Biochemist: Let's start with the surface being covered. The target is a CRM domain-containing protein from Pseudomonadota, and CRM domains are best known for binding RNA. The binder is a nanobody, and residues in both chains are numbered sequentially, not by an antibody scheme.
Target sequence: MLQISSAQRRELRAKAHDLNPVVSIAENGLTEGVLKEIEMNLNAHELIKIRVYGDSRENRLAYYEQICARLGAAPVQHIGKLLVVFRPIPAEIAAVNAKKAPKPRRPIPAAPRKSKRAFQG
Starting nanobody: QVQLVESGGGSVQAGGSLRLSCAASGSIYGFVSMGWYRQAPGKQRELVAAITFAGLAVYADFVKGRFTISRDNAKNTVYLQMNSLKPEDTAVYYCKASVLEGPDTVELYDYWGQGTQVTVSS

Folding the sequences together gives this model.
């Protein structure tokens, strides 16, 4: 899974506060189809909420671990029946998203994700 | 301290194959993506292929199925299998790894390898 510091987690929790869930895990659990949907949303939004139906905290913790381990995402927050996950969007995926975006909207900016190059050569 | 160690470059005749490897180390936050870029003399560095931790791959249009990127997450190593090589593929190939910047930001840093020469003769 992706490692983040306490300071990074605190910042991401603040950003996640007003987010609505974009994926649900229902009675069929964490299927391959649900994992694919979660990854598609991470590639588009990098910080997402997942709603988990059912009463089992043990299931939610198991799903959380599996999502983060398999997708290389960071756990940000588990509150009630919501799981918050983070995975930054690499520049190469952001470029693909920009080619698919309708013109001339202001997409969720790939540009604010700064890429610090060491040195060329 | 992030380190990238590239290998597998060399000279080959047109139609031949090469396999590039890049092993990454030194990140406590992990490597979000890894990939390959290339630069021919007098040209700008251009994307060849990149792959995420989960295995989502992106290829430049000129690859057209000739190259395959893969990743061994346990070794933090990325591979580029290059088949049906053409003289136009002659370039220095650079490994790139993208990681989270330090403890106080969620931005990605890019680290670059020293490059490995690939030469394809007709």
């Amino acid at each position: 899974m992706l490692q983040i510091s306490s300071a990074q987690r605190r910042e991401l929790r603040a950003k996640a506060h007003d987010l609505n869930p974009v994926v649900s895990i229902a009675e069929n659990g964490l299927t391959e189809g649900v994992l694919k949907e979660i990854e598609m949303n991470l590639n588009a939004h990098e910080l997402i909420k997942i709603r988990v139906y059912g009463d089992s905290r043990e299931n939610r913790l198991a799903y959380y671990e599996q999502i983060c381990a398999r997708l290389g995402a960071a756990p940000v927050q588990h509150i009630g029946k919501l799981l918050v996950v983070f995975r930054p969007i690499p520049a190469e995926i952001a470029a693909v998203n920009a080619k698919k975006a309708p013109k001339p909207r202001r997409p969720i900016p790939a540009a604010p994700r700064k890429s610090k190059r060491a040195f060329q050569g | 301290q992030v380190q990238l160690v590239e290998s597998g470059g060399g000279s080959v005749q047109a139609g031949g194959s090469l396999r590039l490897s890049c092993a990454a180390s030194g990140s406590i936050y992990g490597f979000v993506s890894m990939g390959w870029y290339r630069q021919a003399p007098g040209k700008q560095r251009e994307l060849v292929a990149a792959i995420t931790f989960a295995g989502l791959a992106v290829y430049a249009d000129f690859v057209k199925g000739r190259f395959t990127i893969s990743r061994d997450n346990a070794k933090n190593t990325v591979y580029l299998q290059m088949n049906s090589l053409k003289p136009e593929d002659t370039a220095v190939y650079y490994c790139k790894a993208s990681v989270l910047e330090g403890p106080d930001t969620v931005e990605l840093y890019d680290y670059w390898g020293q490059g490995t020469q690939v030469t394809v003769s007709s």
What does the nanobody sit on?

Structural biologist: It sits on a mixed patch. The target's N-terminal strand and first helix (L2 to K15) meet CDR1 and CDR3. Proline-rich loop residues P88 and P90 lie near the middle, with F86 beside them. The helix residues E92, I93 and V96 face CDR2 and the framework, and a further helix brings in E39 and M40. So the patch is largely greasy, with acidic spots at E11, E39 and E92. The nanobody's K96 forms a salt bridge with E92, and its Y29 pairs backbone to backbone with Q3. Bear in mind that the structures and verdicts alike come from a model's reading of the interface; nobody measured them at the bench.

Biochemist: Begin in CDR1. Tag the V32→I mutant: better, worse or tie?

Structural biologist: Worse, by prediction, so the starting design remains the baseline. V32 packs against the target's P88 and P90. I32 keeps both and adds L2, while Y29 loses its backbone bond to Q3. The contacts don't really explain the verdict. A slightly larger side chain may fit less well here, but that is only a guess.

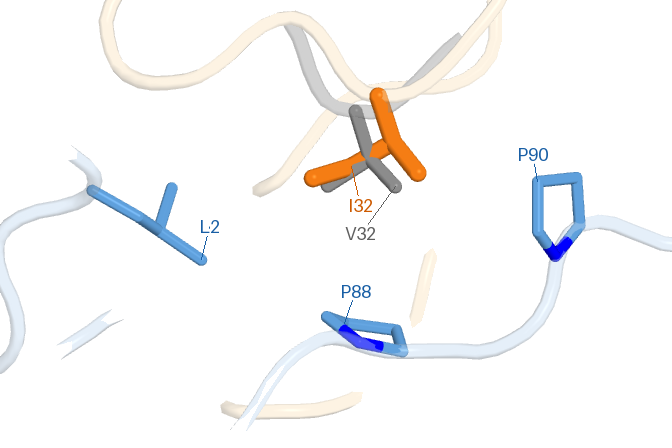
Close-up of V32→I with target residues L2, P88 and P90; the old side chain is gray, the new one orange and the target blue. The close-ups each come from a single predicted structure, whose polar contacts are dashed; the discussion ignores those that don't recur across predictions.

Biochemist: Now CDR3. Is binding impaired by L100→F?

Structural biologist: No, it's predicted to be preserved, and the baseline stands. L100 packs on the target's L2, F86 and P88. F100 keeps F86 and P88 but trades L2 for I4, and the whole pose shifts a little. Y29 loses its contacts with Q3, and F53 loses L71. My inference is that one greasy side chain substitutes for another on a greasy surface, which offsets those losses.

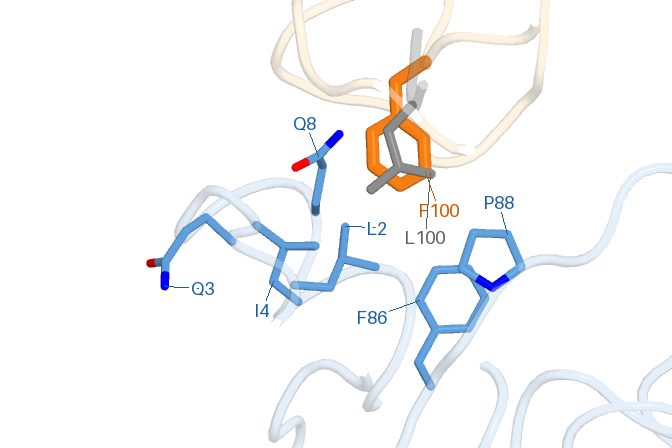
Close-up of L100→F with target residues L2, Q3, I4, Q8, F86 and P88.

Biochemist: Back to CDR1. If Y29→F went into the binder, would the complex be more or less stable?

Structural biologist: About equally stable, according to the model, so the baseline is unchanged. Y29 pairs with Q3 through its backbone and packs on Q3 and I4. F29 has only a faint contact with Q3. On contacts alone you'd expect a loss, and they don't explain the tie. What it does suggest is that the tyrosine hydroxyl isn't essential.

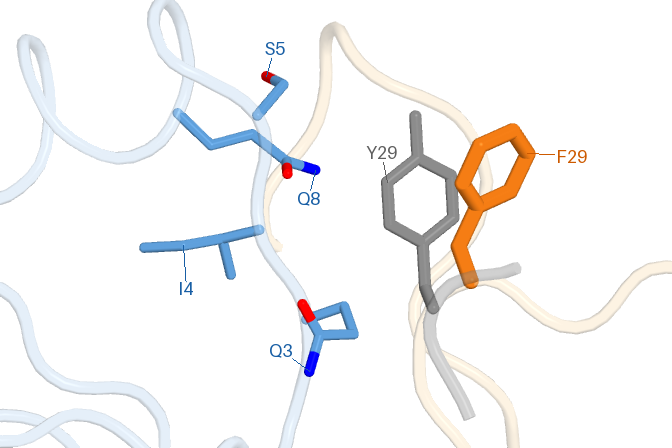
Close-up of Y29→F with target residues Q3, I4, S5 and Q8.

Biochemist: D104, near the tip of CDR3, becomes tyrosine. What's your verdict on D104→Y: a help, a hindrance or neither?

Structural biologist: A help, in the prediction, and Y104 is carried into the baseline. D104 makes only a glancing contact with the target's E11, whereas Y104 packs on A7. The likely reason is charge: an acid next to another acid gains nothing, and an uncharged aromatic ring can settle on the helix instead.

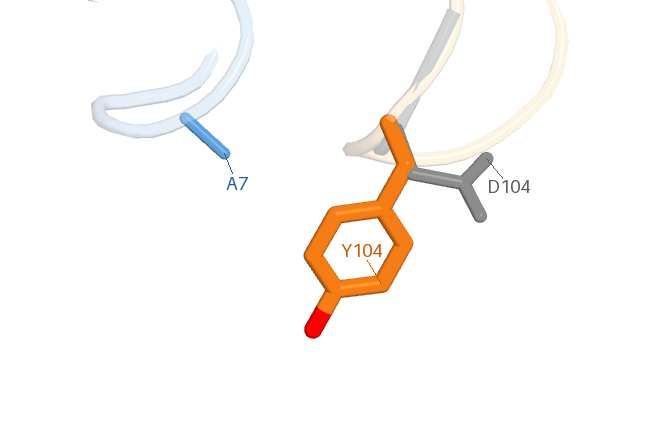
Close-up of D104→Y with target residue A7.

Biochemist: Next, a double mutant: F53→R in CDR2 together with L100→R in CDR3. Better, worse or tie?

Structural biologist: Far worse, as modelled, and the baseline keeps both original residues. F53 packs on L71 and G72, and L100 on L2, F86 and P88. With the two arginines, the model can't settle on a reliable placement for either side chain. Putting positive charge where greasy side chains were buried probably costs a lot, though the pair doesn't show which arginine does more harm.

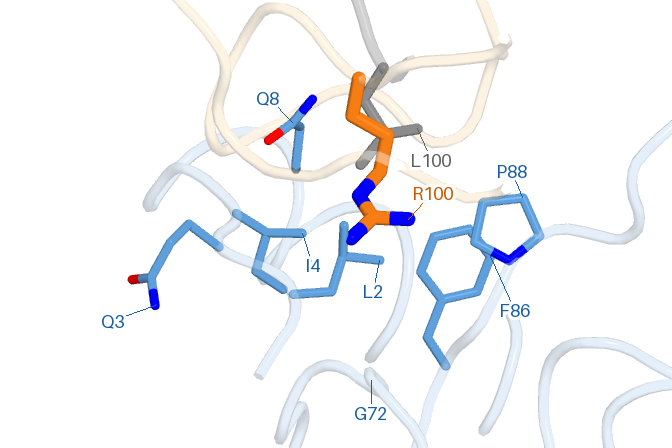
Close-up of L100→R, laid onto the earlier design's pose, with target residues L2, Q3, I4, Q8, G72, F86 and P88.

Biochemist: Another pair, both in CDR1: Y29→T and S33→G. Is binding impaired?

Structural biologist: Yes, impaired, by prediction, so the baseline holds. Y29's pairing and packing with Q3 and I4 shrink to slight touches on L2 and Q3. S33 packs on P90, and G33 has no lasting contact. Since Y29→F was a tie, losing the aromatic ring seems a more plausible cost than losing the hydroxyl. Still, S33→G changed at the same time, so the blame can't be divided.

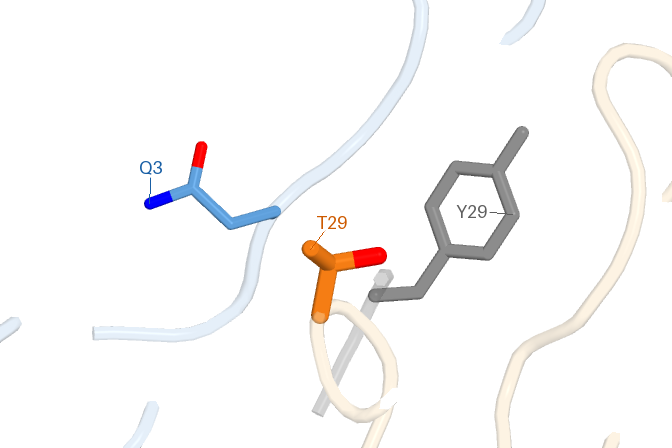
Close-up of Y29→T with target residue Q3, the old binder laid onto the new pose.

Biochemist: Deeper in CDR3, V106→E. More stable or less stable?

Structural biologist: Much less stable, the model expects, and V106 stays in the baseline. V106 packs on the target's Q8, L12 and F86. E106 gives those up for a salt bridge with K15, and Y104 loses A7 as well. So a textbook charge pair forms and the mutant still falls far behind. The inference is that a carboxylate is a poor replacement for a greasy side chain beside L12 and F86.

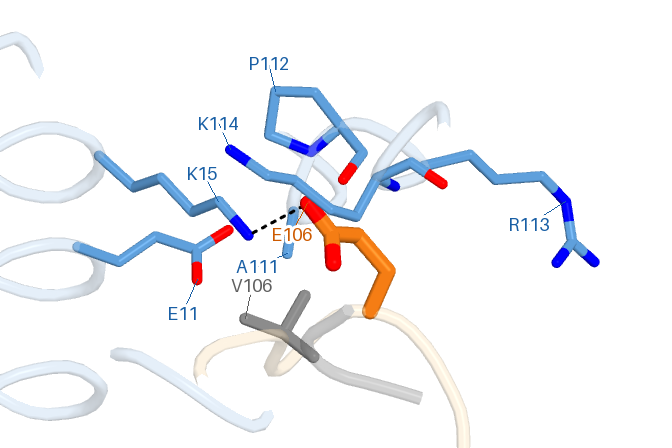
Close-up of V106→E with target residues E11, K15, A111, P112, R113 and K114, the old binder laid onto the new pose.

Biochemist: CDR2 now, with A50→M and L56→W together. A help, a hindrance or neither?

Structural biologist: A help, on the computed ranking, and both mutations enter the baseline. A50 touches only E92, while M50 reaches P90, E92 and I93. L56 packs on I93, while W56 moves over to E39 and M40. T52 loses I93 and L100 loses P88, so the gain isn't free. Larger side chains probably cover more of the target, but the pair doesn't say which one matters more.

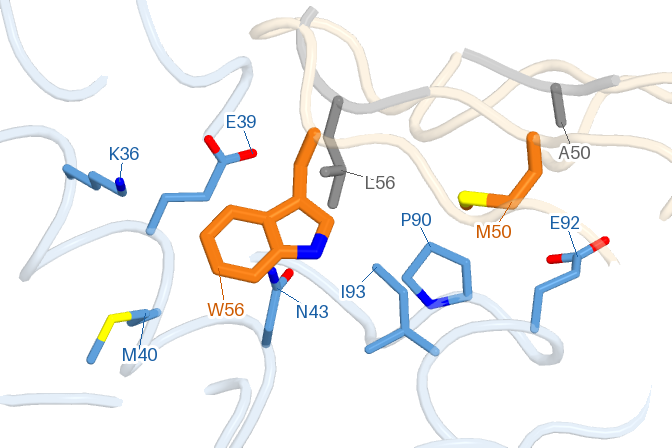
Close-up of A50→M and L56→W with target residues K36, E39, M40, N43, P90, E92 and I93.

Biochemist: Return to position 100 in that new baseline. Tag L100→H: better, worse or tie?

Structural biologist: Worse, in the model's view, so L100 stays. Both L100 and H100 pack on L2, but the pose shifts. Y104 picks up I4 and S5, and W56 picks up K36, while Y29 loses Q3 and V32 loses P88. Histidine is more polar than leucine, which may suit this greasy spot less well.

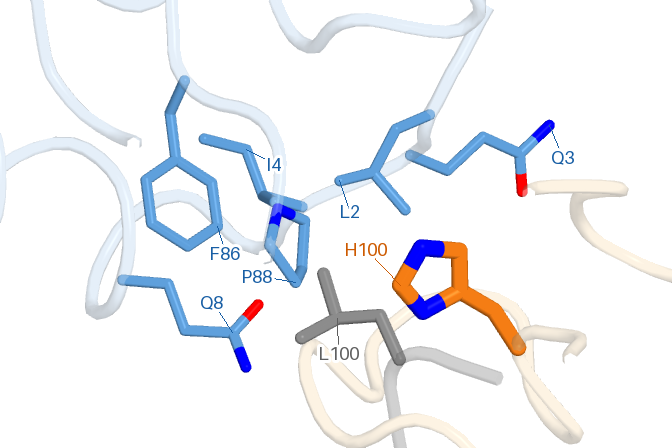
Close-up of L100→H with target residues L2, Q3, I4, Q8, F86 and P88.

Biochemist: And the same position with a smaller side chain: is binding impaired by L100→V?

Structural biologist: No, it's predicted to hold level, and the baseline keeps leucine. V100 packs on L2 and also on P88. F53 regains L71, while V32 loses P90. Together with the phenylalanine tie, this suggests that position 100 cares more about being greasy than about exact size.

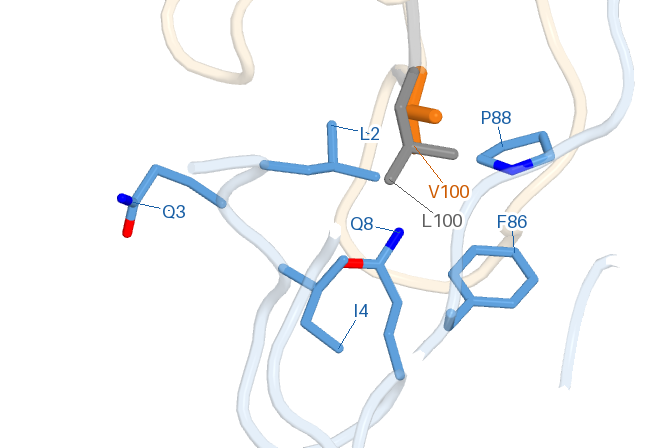
Close-up of L100→V with target residues L2, Q3, I4, Q8, F86 and P88.

Biochemist: Two glycines at the end of CDR3: T105→G and L108→G. Is the complex more or less stable?

Structural biologist: Far less stable, by prediction, and the baseline is untouched. T105 bonds to Q8 through its backbone, and G105 still does. L108 packs on P88, while G108 has no steady contact. Y29 also loses Q3, and W56 loses M40. Losing the leucine side chain is the likelier cost, but extra backbone freedom from either glycine could contribute, and the two weren't separated.

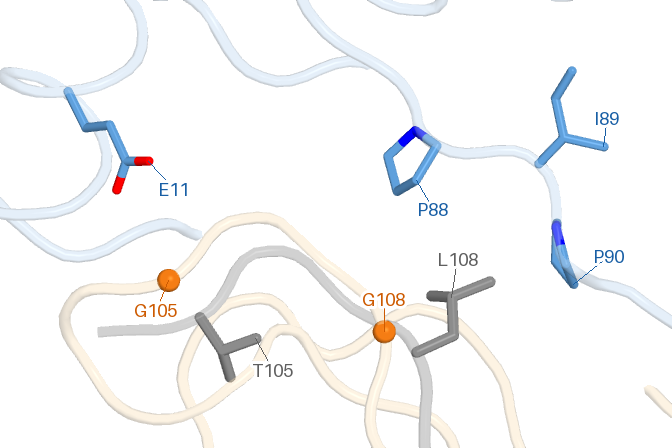
Close-up of T105→G and L108→G with target residues E11, P88, I89 and P90.

Biochemist: What's your verdict on A54→G in CDR2 combined with V106→I in CDR3?

Structural biologist: A help, the model predicts, so G54 and I106 join the baseline. A54 packs on L71, and G54 only grazes its neighbors. I106 keeps V106's contacts with Q8, L12 and F86 and adds K15. T52 also gains packing on R87. The slightly larger greasy side chain at 106 is a natural explanation, but G54 came with it, so the credit stays shared.

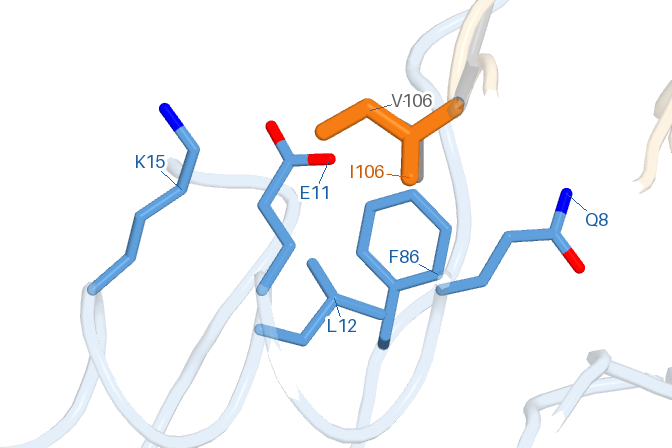
Close-up of V106→I with target residues Q8, E11, L12, K15 and F86.

Biochemist: Position 56 again, this time W56→R. Better, worse or tie?

Structural biologist: Worse, on the prediction, so the tryptophan stays. W56 packs on E39 and M40. R56 only skims E39, N43 and I93, and no salt bridge with E39 appears. V32 loses L2 and R87 too, although G102 gains a backbone bond to Q8. The inference is that the broad aromatic surface is worth more here than a positive charge that finds no firm partner.

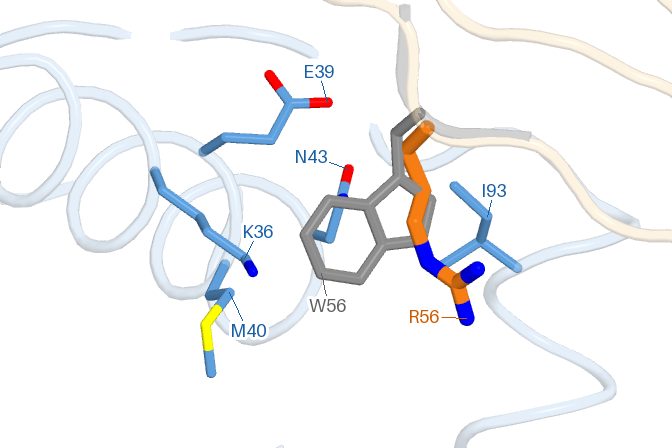
Close-up of W56→R with target residues K36, E39, M40, N43 and I93.

Biochemist: Now V32→G in CDR1 with T105→R in CDR3. Is binding impaired?

Structural biologist: Yes, it's predicted to be impaired, and the baseline stands. V32 packs on L2, R87, P88 and P90, and G32 keeps no steady contact at all. R105 still makes the backbone bond to Q8, though Y29 loses I4 and E101 loses its own bond to Q8. The missing valine side chain is the obvious suspect, but the arginine can't be cleared.

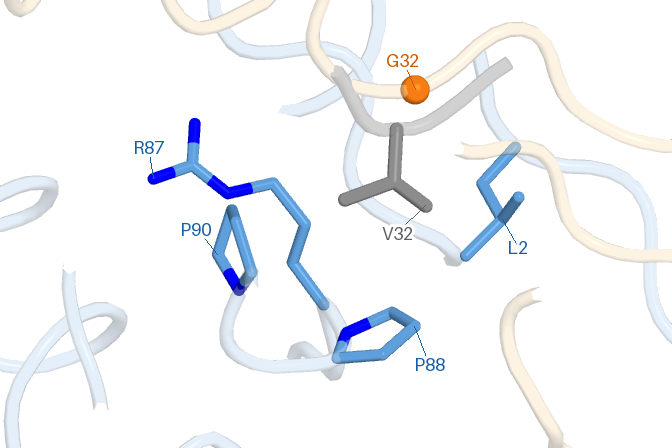
Close-up of V32→G with target residues L2, R87, P88 and P90.

Biochemist: And in CDR2, M50→W with T52→G: more stable or less stable?

Structural biologist: Far less stable, as computed, so M50 and T52 remain. W50 packs on the same P90, E92 and I93 as M50. T52, however, has a hydrogen bond to E39 and packs on R87, and G52 loses both. Y29 also loses its pairing with Q3, and both V32 and S33 lose P90. Removing the threonine side chain looks costly, but the bulkier W50 may share the blame.

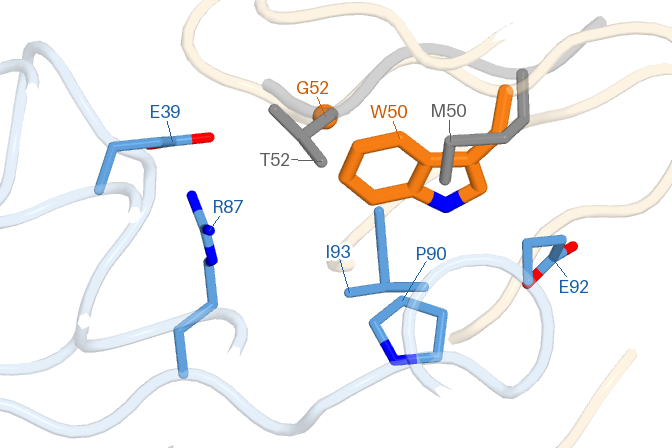
Close-up of M50→W and T52→G with target residues E39, R87, P90, E92 and I93.

Biochemist: So which design finishes on top?

Structural biologist: The baseline carrying A50→M, A54→G, L56→W, D104→Y and V106→I. It's predicted to be far better than the starting nanobody, and the model is confident of its interface. Whether it really binds is unknown.
Best design: QVQLVESGGGSVQAGGSLRLSCAASGSIYGFVSMGWYRQAPGKQRELVAMITFGGWAVYADFVKGRFTISRDNAKNTVYLQMNSLKPEDTAVYYCKASVLEGPYTIELYDYWGQGTQVTVSS

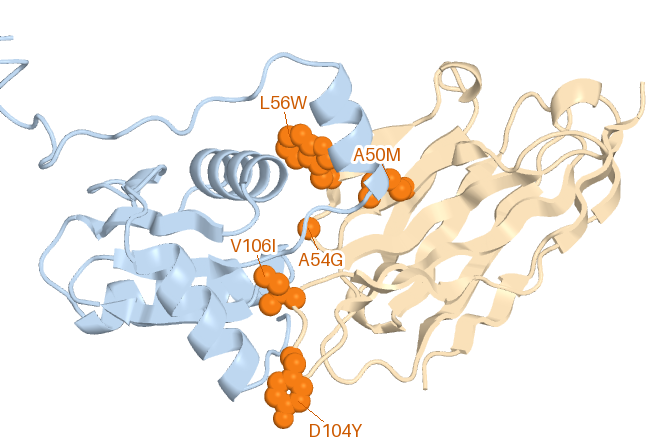
The whole final complex, with the target pale blue, the binder pale orange, and the side chains that differ from the start as orange spheres.

Biochemist: What does this target want from a binder, then?

Structural biologist: Mostly greasy and aromatic side chains, in the right places. In CDR3, the predictions favor a hydrophobic residue at 106 against L12 and F86, and a glutamate there fares very badly even with a salt bridge to K15. Position 100 accepts leucine, phenylalanine or valine but not histidine, and probably not arginine. Tyrosine at 104 beats aspartate beside E11, and L108 seems worth keeping against P88.

Biochemist: And the other loops?

Structural biologist: In CDR2, tryptophan at 56 is favored over arginine, covering E39 and M40. Methionine at 50 arrived with it, so its own share is unproven. T52 appears useful for its bond to E39. In CDR1, keep valine at 32: isoleucine does worse, and so does glycine, though in a pair. An aromatic at 29 looks sensible, with or without the hydroxyl. K96 keeps its salt bridge with E92 throughout the baselines, but it was never varied, so its value is untested. Above all, the predictions warn against placing charge on the greasy center, and against trimming contact side chains down to glycine. G54 is the exception, in a mutant that improved, though its own effect is unknown.